Side-chain swaps in a nanobody against a DUF2218 domain-containing protein

The target is a DUF2218 domain-containing protein from Gammaproteobacteria, with the sequence: MKYAITYIETEKASKYLSVLCRHFSRKVAATWNEAHGEINFPVGRCMMIVNDNELLIECRSKDEEQLEKQQTIIDSHLHLFSRREPIEAVWQYSTQPARVVTN

The starting binder, a nanobody numbered sequentially along its chain, is: EVQLQASGGGFVQPGGSLRLSCAASGSTFSDYMMGWFRQAPGKEREFVSAIDADGGDESYYADSVKGRFTISRDNSKNTVYLQMNSLRAEDTATYYCAPIPFFKPVNSYDYWGQGTQVTVSS

The two are predicted to dock like this:
């Protein structure tokens, strides 16, 4: 598994999570609330977590090609939805997942 | 397949107004977030505005058009509109409408159609 991870500081963290999940839910399986979101693309899984004013986005795909496709989709849509505050996500690549809080 | 036809372009003086329309065919129009894009000669196509799908209420604007352009839609007519006020020479471009994609980056739609020309000149 290949991972692309970004942490975005914004007062609108929960809004961006909700807008992203709602948009993609029209065509793919997505589940979300104000603190957690998951989008299941054909090319991989995107998971989002809000902690205070931090939006964690984790893209997971089986290889680098699929990961790049997923990340580019997410990044371009985030840029569209965040027009009021210029956000430049900095992505870190790993073979390890971000820490996930379950329960 | 959704087919999109943009219209309403023309020649206008600086400070003038135009209203663009984009009619779509197909029964799933209300499921799509719709966008306006433009391309001037020698420049890359750029995002202008987008309006959320049915059940959403958000509209988005490029900084260069914010406060001057208004996007709207009428799902009963399968049509999206762009009201352009206080037009400037830099707004001169061919204007295109397209659905915001789900499986591709924004602004990567393969079939943009003819577009409609807007020319702002004194």

All structures and binding effects described here are computed, and none has been measured.

The first mutant, F102K in the binder's CDR3, moves predicted binding sharply downward. The phenylalanine lies against target H23, F24, R26 and K27, whereas lysine keeps only the K27 packing and hydrogen-bonds to the H23 backbone. Binder D31 gains a salt bridge to target R26 as binder A53 loses contact with it. Losing the ring and adding positive charge beside basic residues probably both count against the swap.

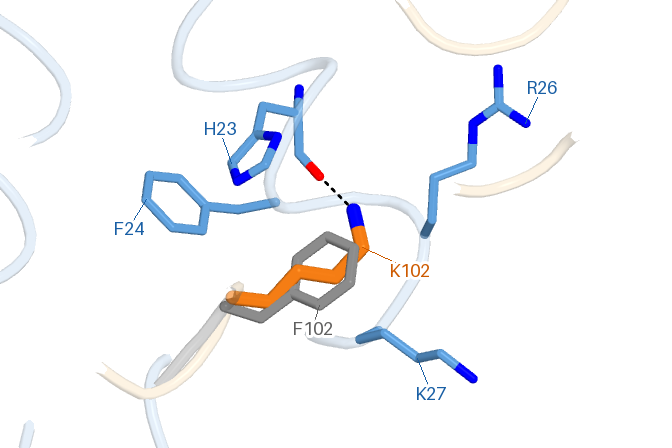
F102K beside target H23, F24, R26 and K27, with the old side chain gray, the new one orange and the target blue. Each close-up shows one of several predicted models, with close polar atoms joined by dashes; the discussion ignores those that don't recur across predictions.

The predicted affinity conferred by M33I, F103Y and K104N falls far below that of the current lead, still the starting design. In the lead, M33 of CDR1 covers target L80 and F81, while in CDR3 F103 meets target V28 and P42 and K104 grazes target I73 and H77. The mutant yields no reliable complex, so the loss cannot be traced to one swap.

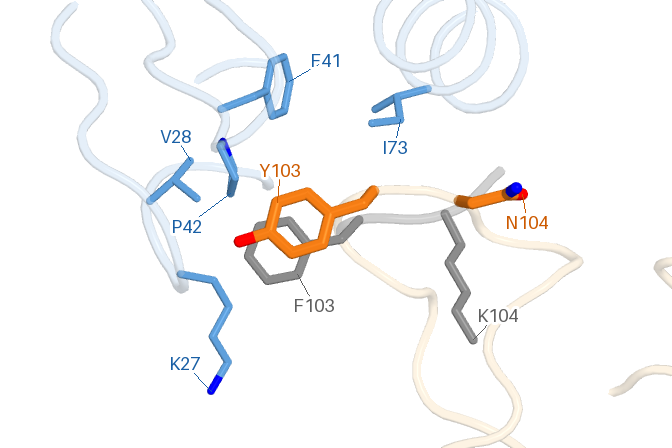
F103Y and K104N near target K27, V28, F41, P42 and I73.

With D52Y, K104S and V106M, the binder is expected to be a much looser partner, and its placement is uncertain. D52Y removes the CDR2 charge that pairs with target R22. V106M puts a longer side chain where valine fits against target S76, H77 and L80, and K104S alters only a marginal contact.

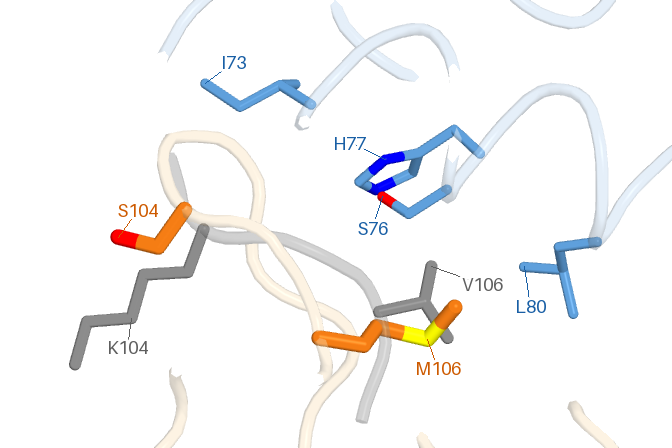
V106M and K104S near target I73, S76, H77 and L80.

Modelled binding after D31Q, E58A and V106S is far worse than that of the current lead, with no dependable pose. Binder D31 only brushes target R26, but binder E58 forms a salt bridge with target K15 that alanine cannot make. Serine also offers less nonpolar surface than valine to target L80, so either loss may contribute.

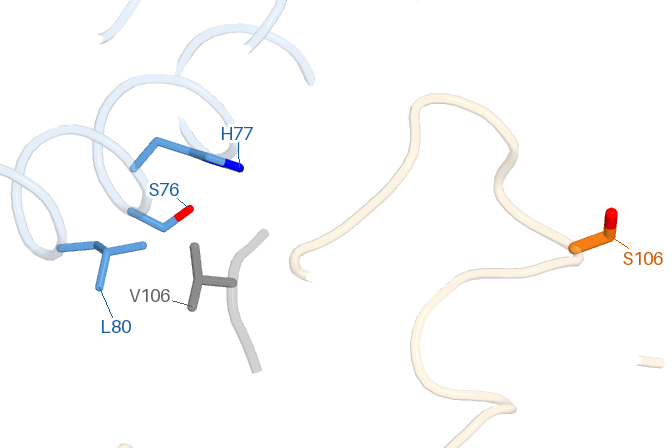
V106S overlaid on the lead's pose, with target S76, H77 and L80.

In silico, G55I with P105K should greatly lower affinity. G55 in CDR2 has no lasting target contact, and P105 in CDR3 rests on target T72. The mutant's pose is unresolved, though replacing a glycine and a proline could alter the shape of both loops.

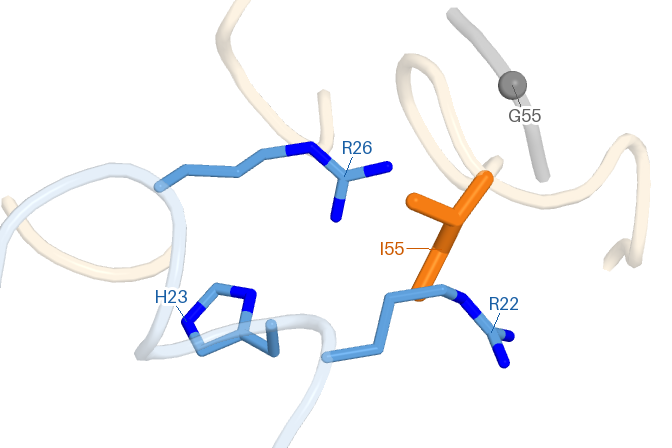
G55I overlaid on the lead's pose, with target R22, H23 and R26.

For I100F with F103V, predicted binding drops steeply. Binder I100 sits against target H23 and L80, where a ring may be too bulky, and valine may be too short to replace F103 against target V28 and P42. No convincing complex emerges to separate these possibilities.

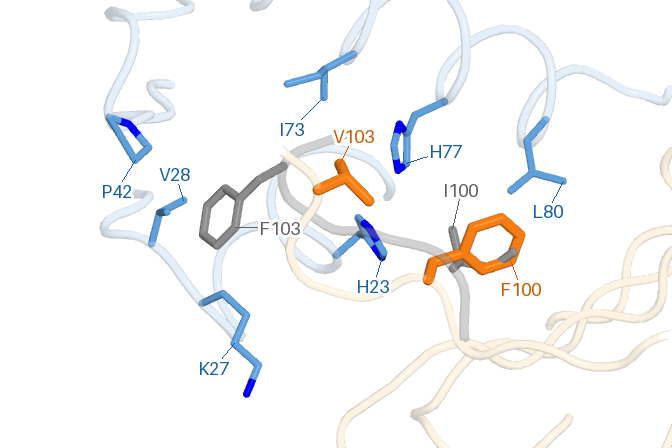
I100F and F103V overlaid on the lead's pose, with target H23, V28, P42 and L80.

The computed affinity conferred by G55S, I100N and V106T trails the current lead's by a wide margin, and the pose is again unreliable. Both CDR3 swaps introduce polar groups where aliphatic side chains meet target L80. That is a plausible cause, although G55S cannot be excluded.

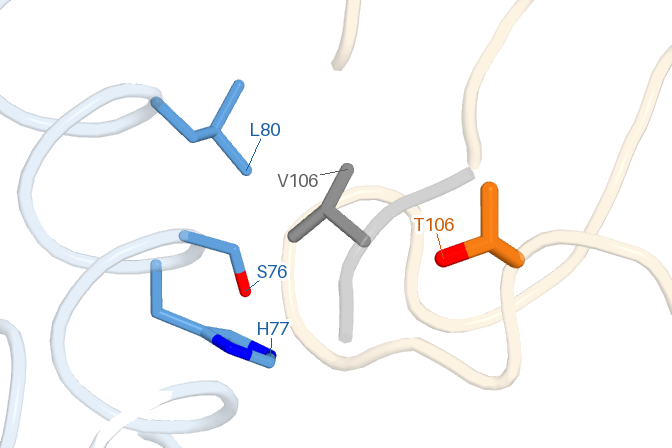
V106T overlaid on the lead's pose, with target S76, H77 and L80.

If F102D is introduced, the target is predicted to find the binder a far looser partner. Aspartate might seem to suit target R26 and K27, yet no credible binding arrangement is found. Since either charge fares badly here, the ring's broad packing, which also reaches target H23 and F24, appears to be what matters.

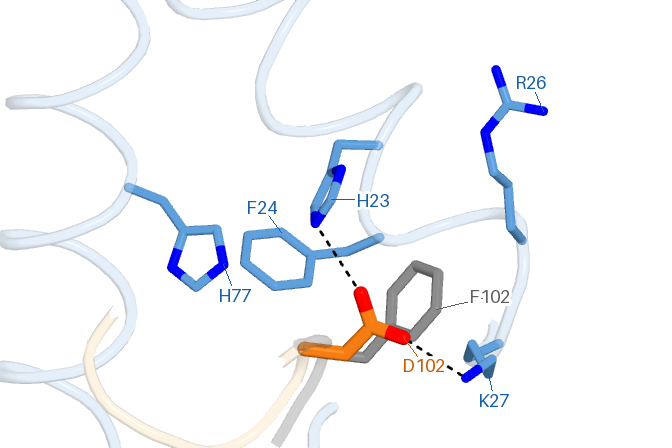
F102D near target H23, F24, R26, K27 and H77.

Predicted binding after P105A is on par with that of the current lead. Proline packs against target T72, whereas alanine only skims T72 and S76, suggesting that this contact contributes little. The swap is not retained.

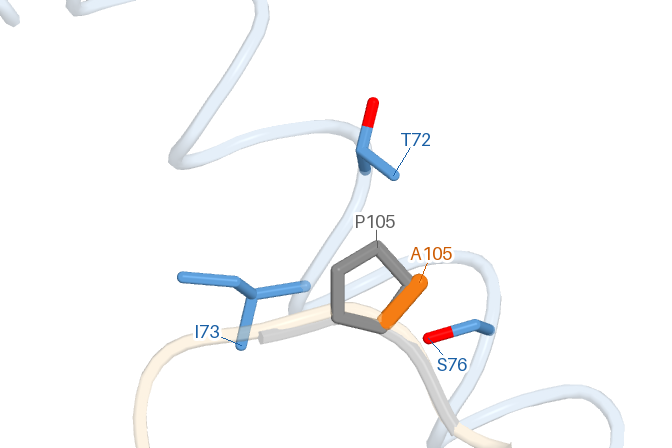
P105A near target T72, I73 and S76.

In silico, I100A, P101K and F102M together should lower affinity severely, and the mutant has no trustworthy pose. The swaps strip the large nonpolar group from position 100 and the ring from 102. They also replace P101, whose backbone hydrogen-bonds to target H23 and H77, so the whole segment facing H23 changes at once.

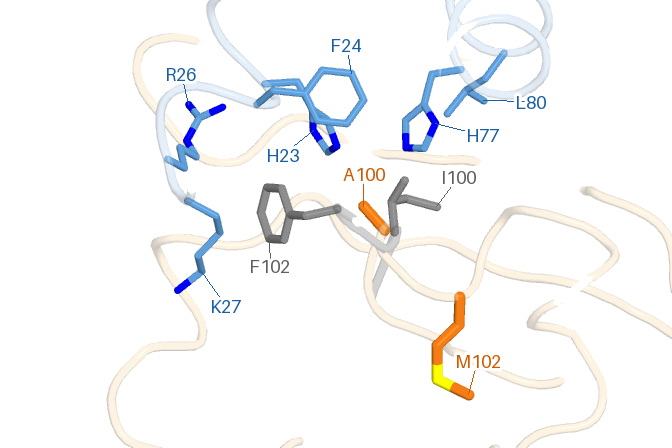
F102M and I100A overlaid on the lead's pose, with target H23, F24, R26, K27, H77 and L80.

Y32D, I100L and F102Y together move predicted binding upward, and this mutant becomes the current lead. In CDR1, the tyrosine's packing on target K27 gives way to an aspartate just touching target R26. Leucine 100 meets target L80 and F81 in place of H23 and L80, while tyrosine 102 keeps target H23, R26 and K27 but not F24. Binder A53 and D54 both lose their contacts with target R26. The gain cannot be assigned to one swap, but it is consistent with preserving aliphatic character at 100 and a ring at 102.

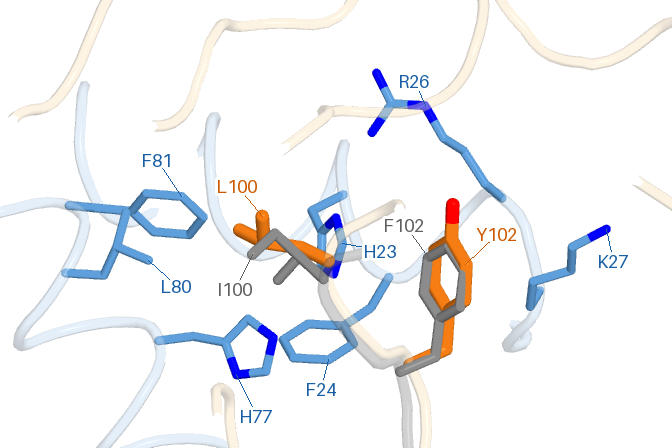
F102Y and I100L near target H23, F24, R26, K27, H77, L80 and F81.

The predicted affinity conferred by F103Y and Y109P exceeds that of the current lead, and both swaps are carried forward. Tyrosine 103 retains the phenylalanine's packing on target K27, V28 and P42 and adds a hydrogen bond to the K27 backbone. That bond is an appealing explanation, but position 109, which makes no steady target contact before or after, could act through CDR3 shape.

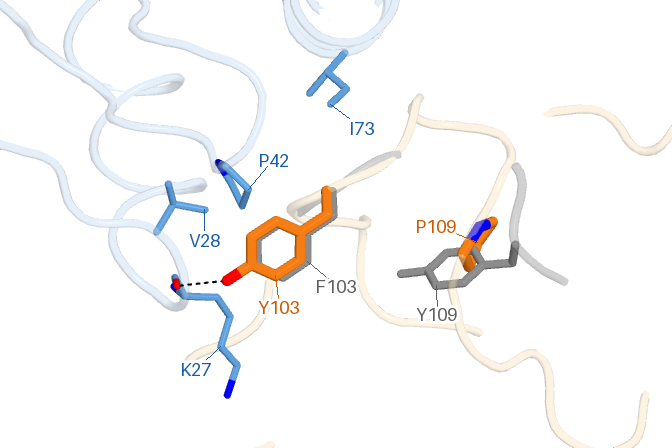
F103Y and Y109P, with target K27, V28, P42 and I73.

With E58V, L100H and Y103F, the binder is expected to be a much looser partner, and its position on the target is undetermined. The swaps remove the charge paired with target K15, put a polar ring where leucine meets target F81, and delete the hydroxyl that bonds to target K27. Their separate costs are unknown.

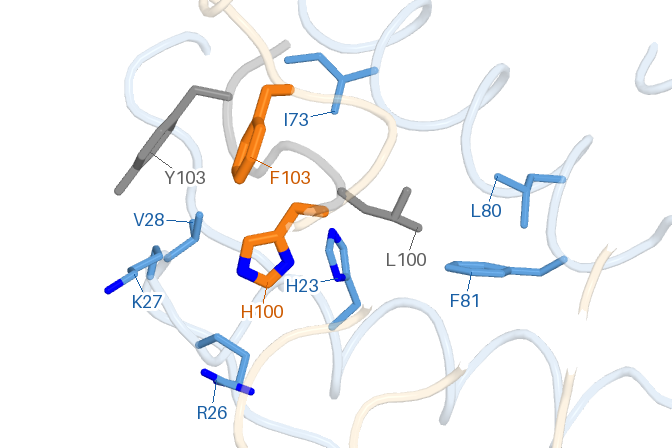
Y103F and L100H overlaid on the lead's pose, with target H23, K27, V28, L80 and F81.

Modelled binding after K104N is better than that of the current lead, which this mutant replaces. Like lysine, asparagine makes only glancing contact with target I73 and H77, now extending to K69. However, binder L100 gains packing on target H23 and H77, and binder P105 on target I73, so the shorter, neutral residue may let the loop settle closer. Both K104N and F103Y occur in the much weaker second mutant, which casts suspicion on M33I, although the backgrounds differ.

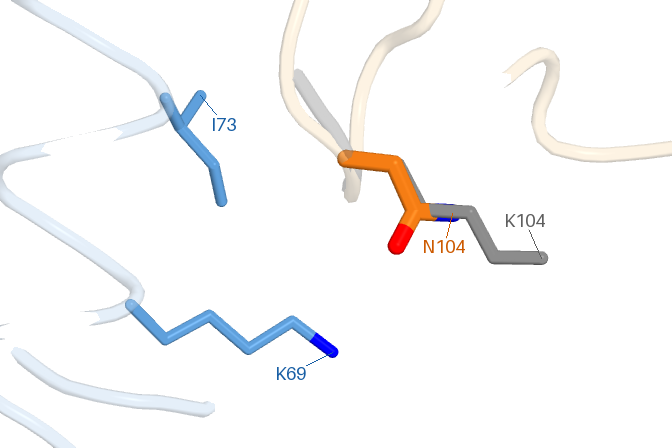
K104N near target K69 and I73.

In silico, Y102A should lower affinity. Tyrosine spans target H23, R26 and K27, while alanine reaches only K27. This single swap further supports a preference for an aromatic side chain at 102.

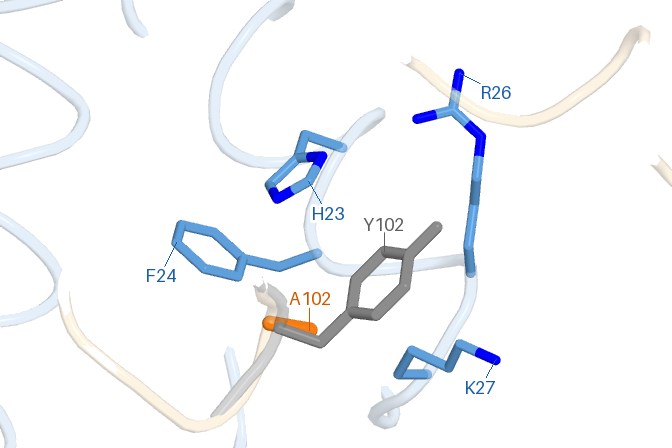
Y102A near target H23, F24, R26 and K27.

For E58L, Y103F and P105T, the predicted direction of binding is downward. Leucine 58 gives up the salt bridges to target K15 and R84, and phenylalanine 103 keeps its packing but loses the bond to the target K27 backbone. Threonine 105 meets target T72 and S76 instead of T72 and I73. Binder L100 gains a backbone hydrogen bond to target H23 and binder Y102 reaches target F24, but these apparently do not offset the lost polar contacts.

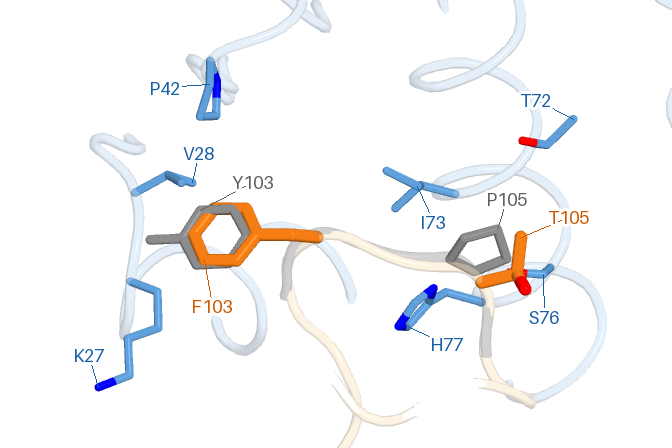
Y103F and P105T near target K27, V28, P42, T72, I73, S76 and H77.

The best design overall carries Y32D, I100L, F102Y, F103Y, K104N and Y109P. It is predicted to bind far better than the starting design, with a confidently modelled interface. Its sequence is: EVQLQASGGGFVQPGGSLRLSCAASGSTFSDDMMGWFRQAPGKEREFVSAIDADGGDESYYADSVKGRFTISRDNSKNTVYLQMNSLRAEDTATYYCAPLPYYNPVNSPDYWGQGTQVTVSS

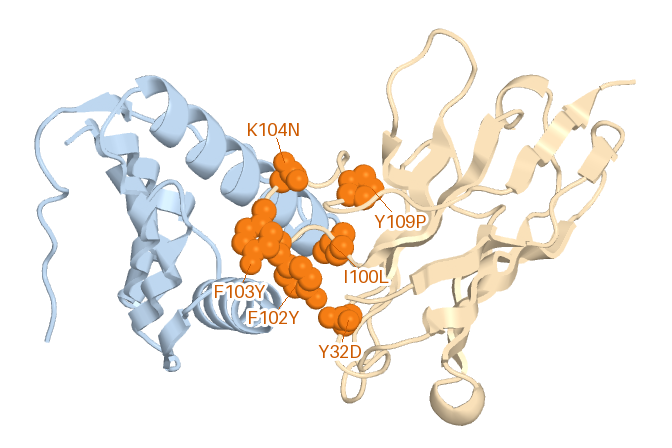
The final complex, with the target pale blue, the binder pale orange and the side chains that differ from the start as orange spheres.

The predictions favor a binder whose CDR3 carries the interface. The clearest preference is an aromatic ring at 102, lying across target H23, R26 and K27, and a neutral asparagine is preferred to lysine at 104. Evidence from combined swaps supports leucine at 100 against target H23, H77, L80 and F81, and tyrosine at 103 against target V28, P42 and the K27 backbone. Binder P101 and V106 supply backbone hydrogen bonds to target H23, H77 and S76, while position 105 tolerates alanine.

Outside CDR3, the favored design covers target L80 and F81 with binder M33, F47 and Y60. It also pairs acidic with basic residues: binder D31 with target R26, E58 with K15 and R84, and D63 with R83. The predictions argue against charged or small residues at 102 and, less directly, against polar groups at 100 or 106 and loss of the acid at 58.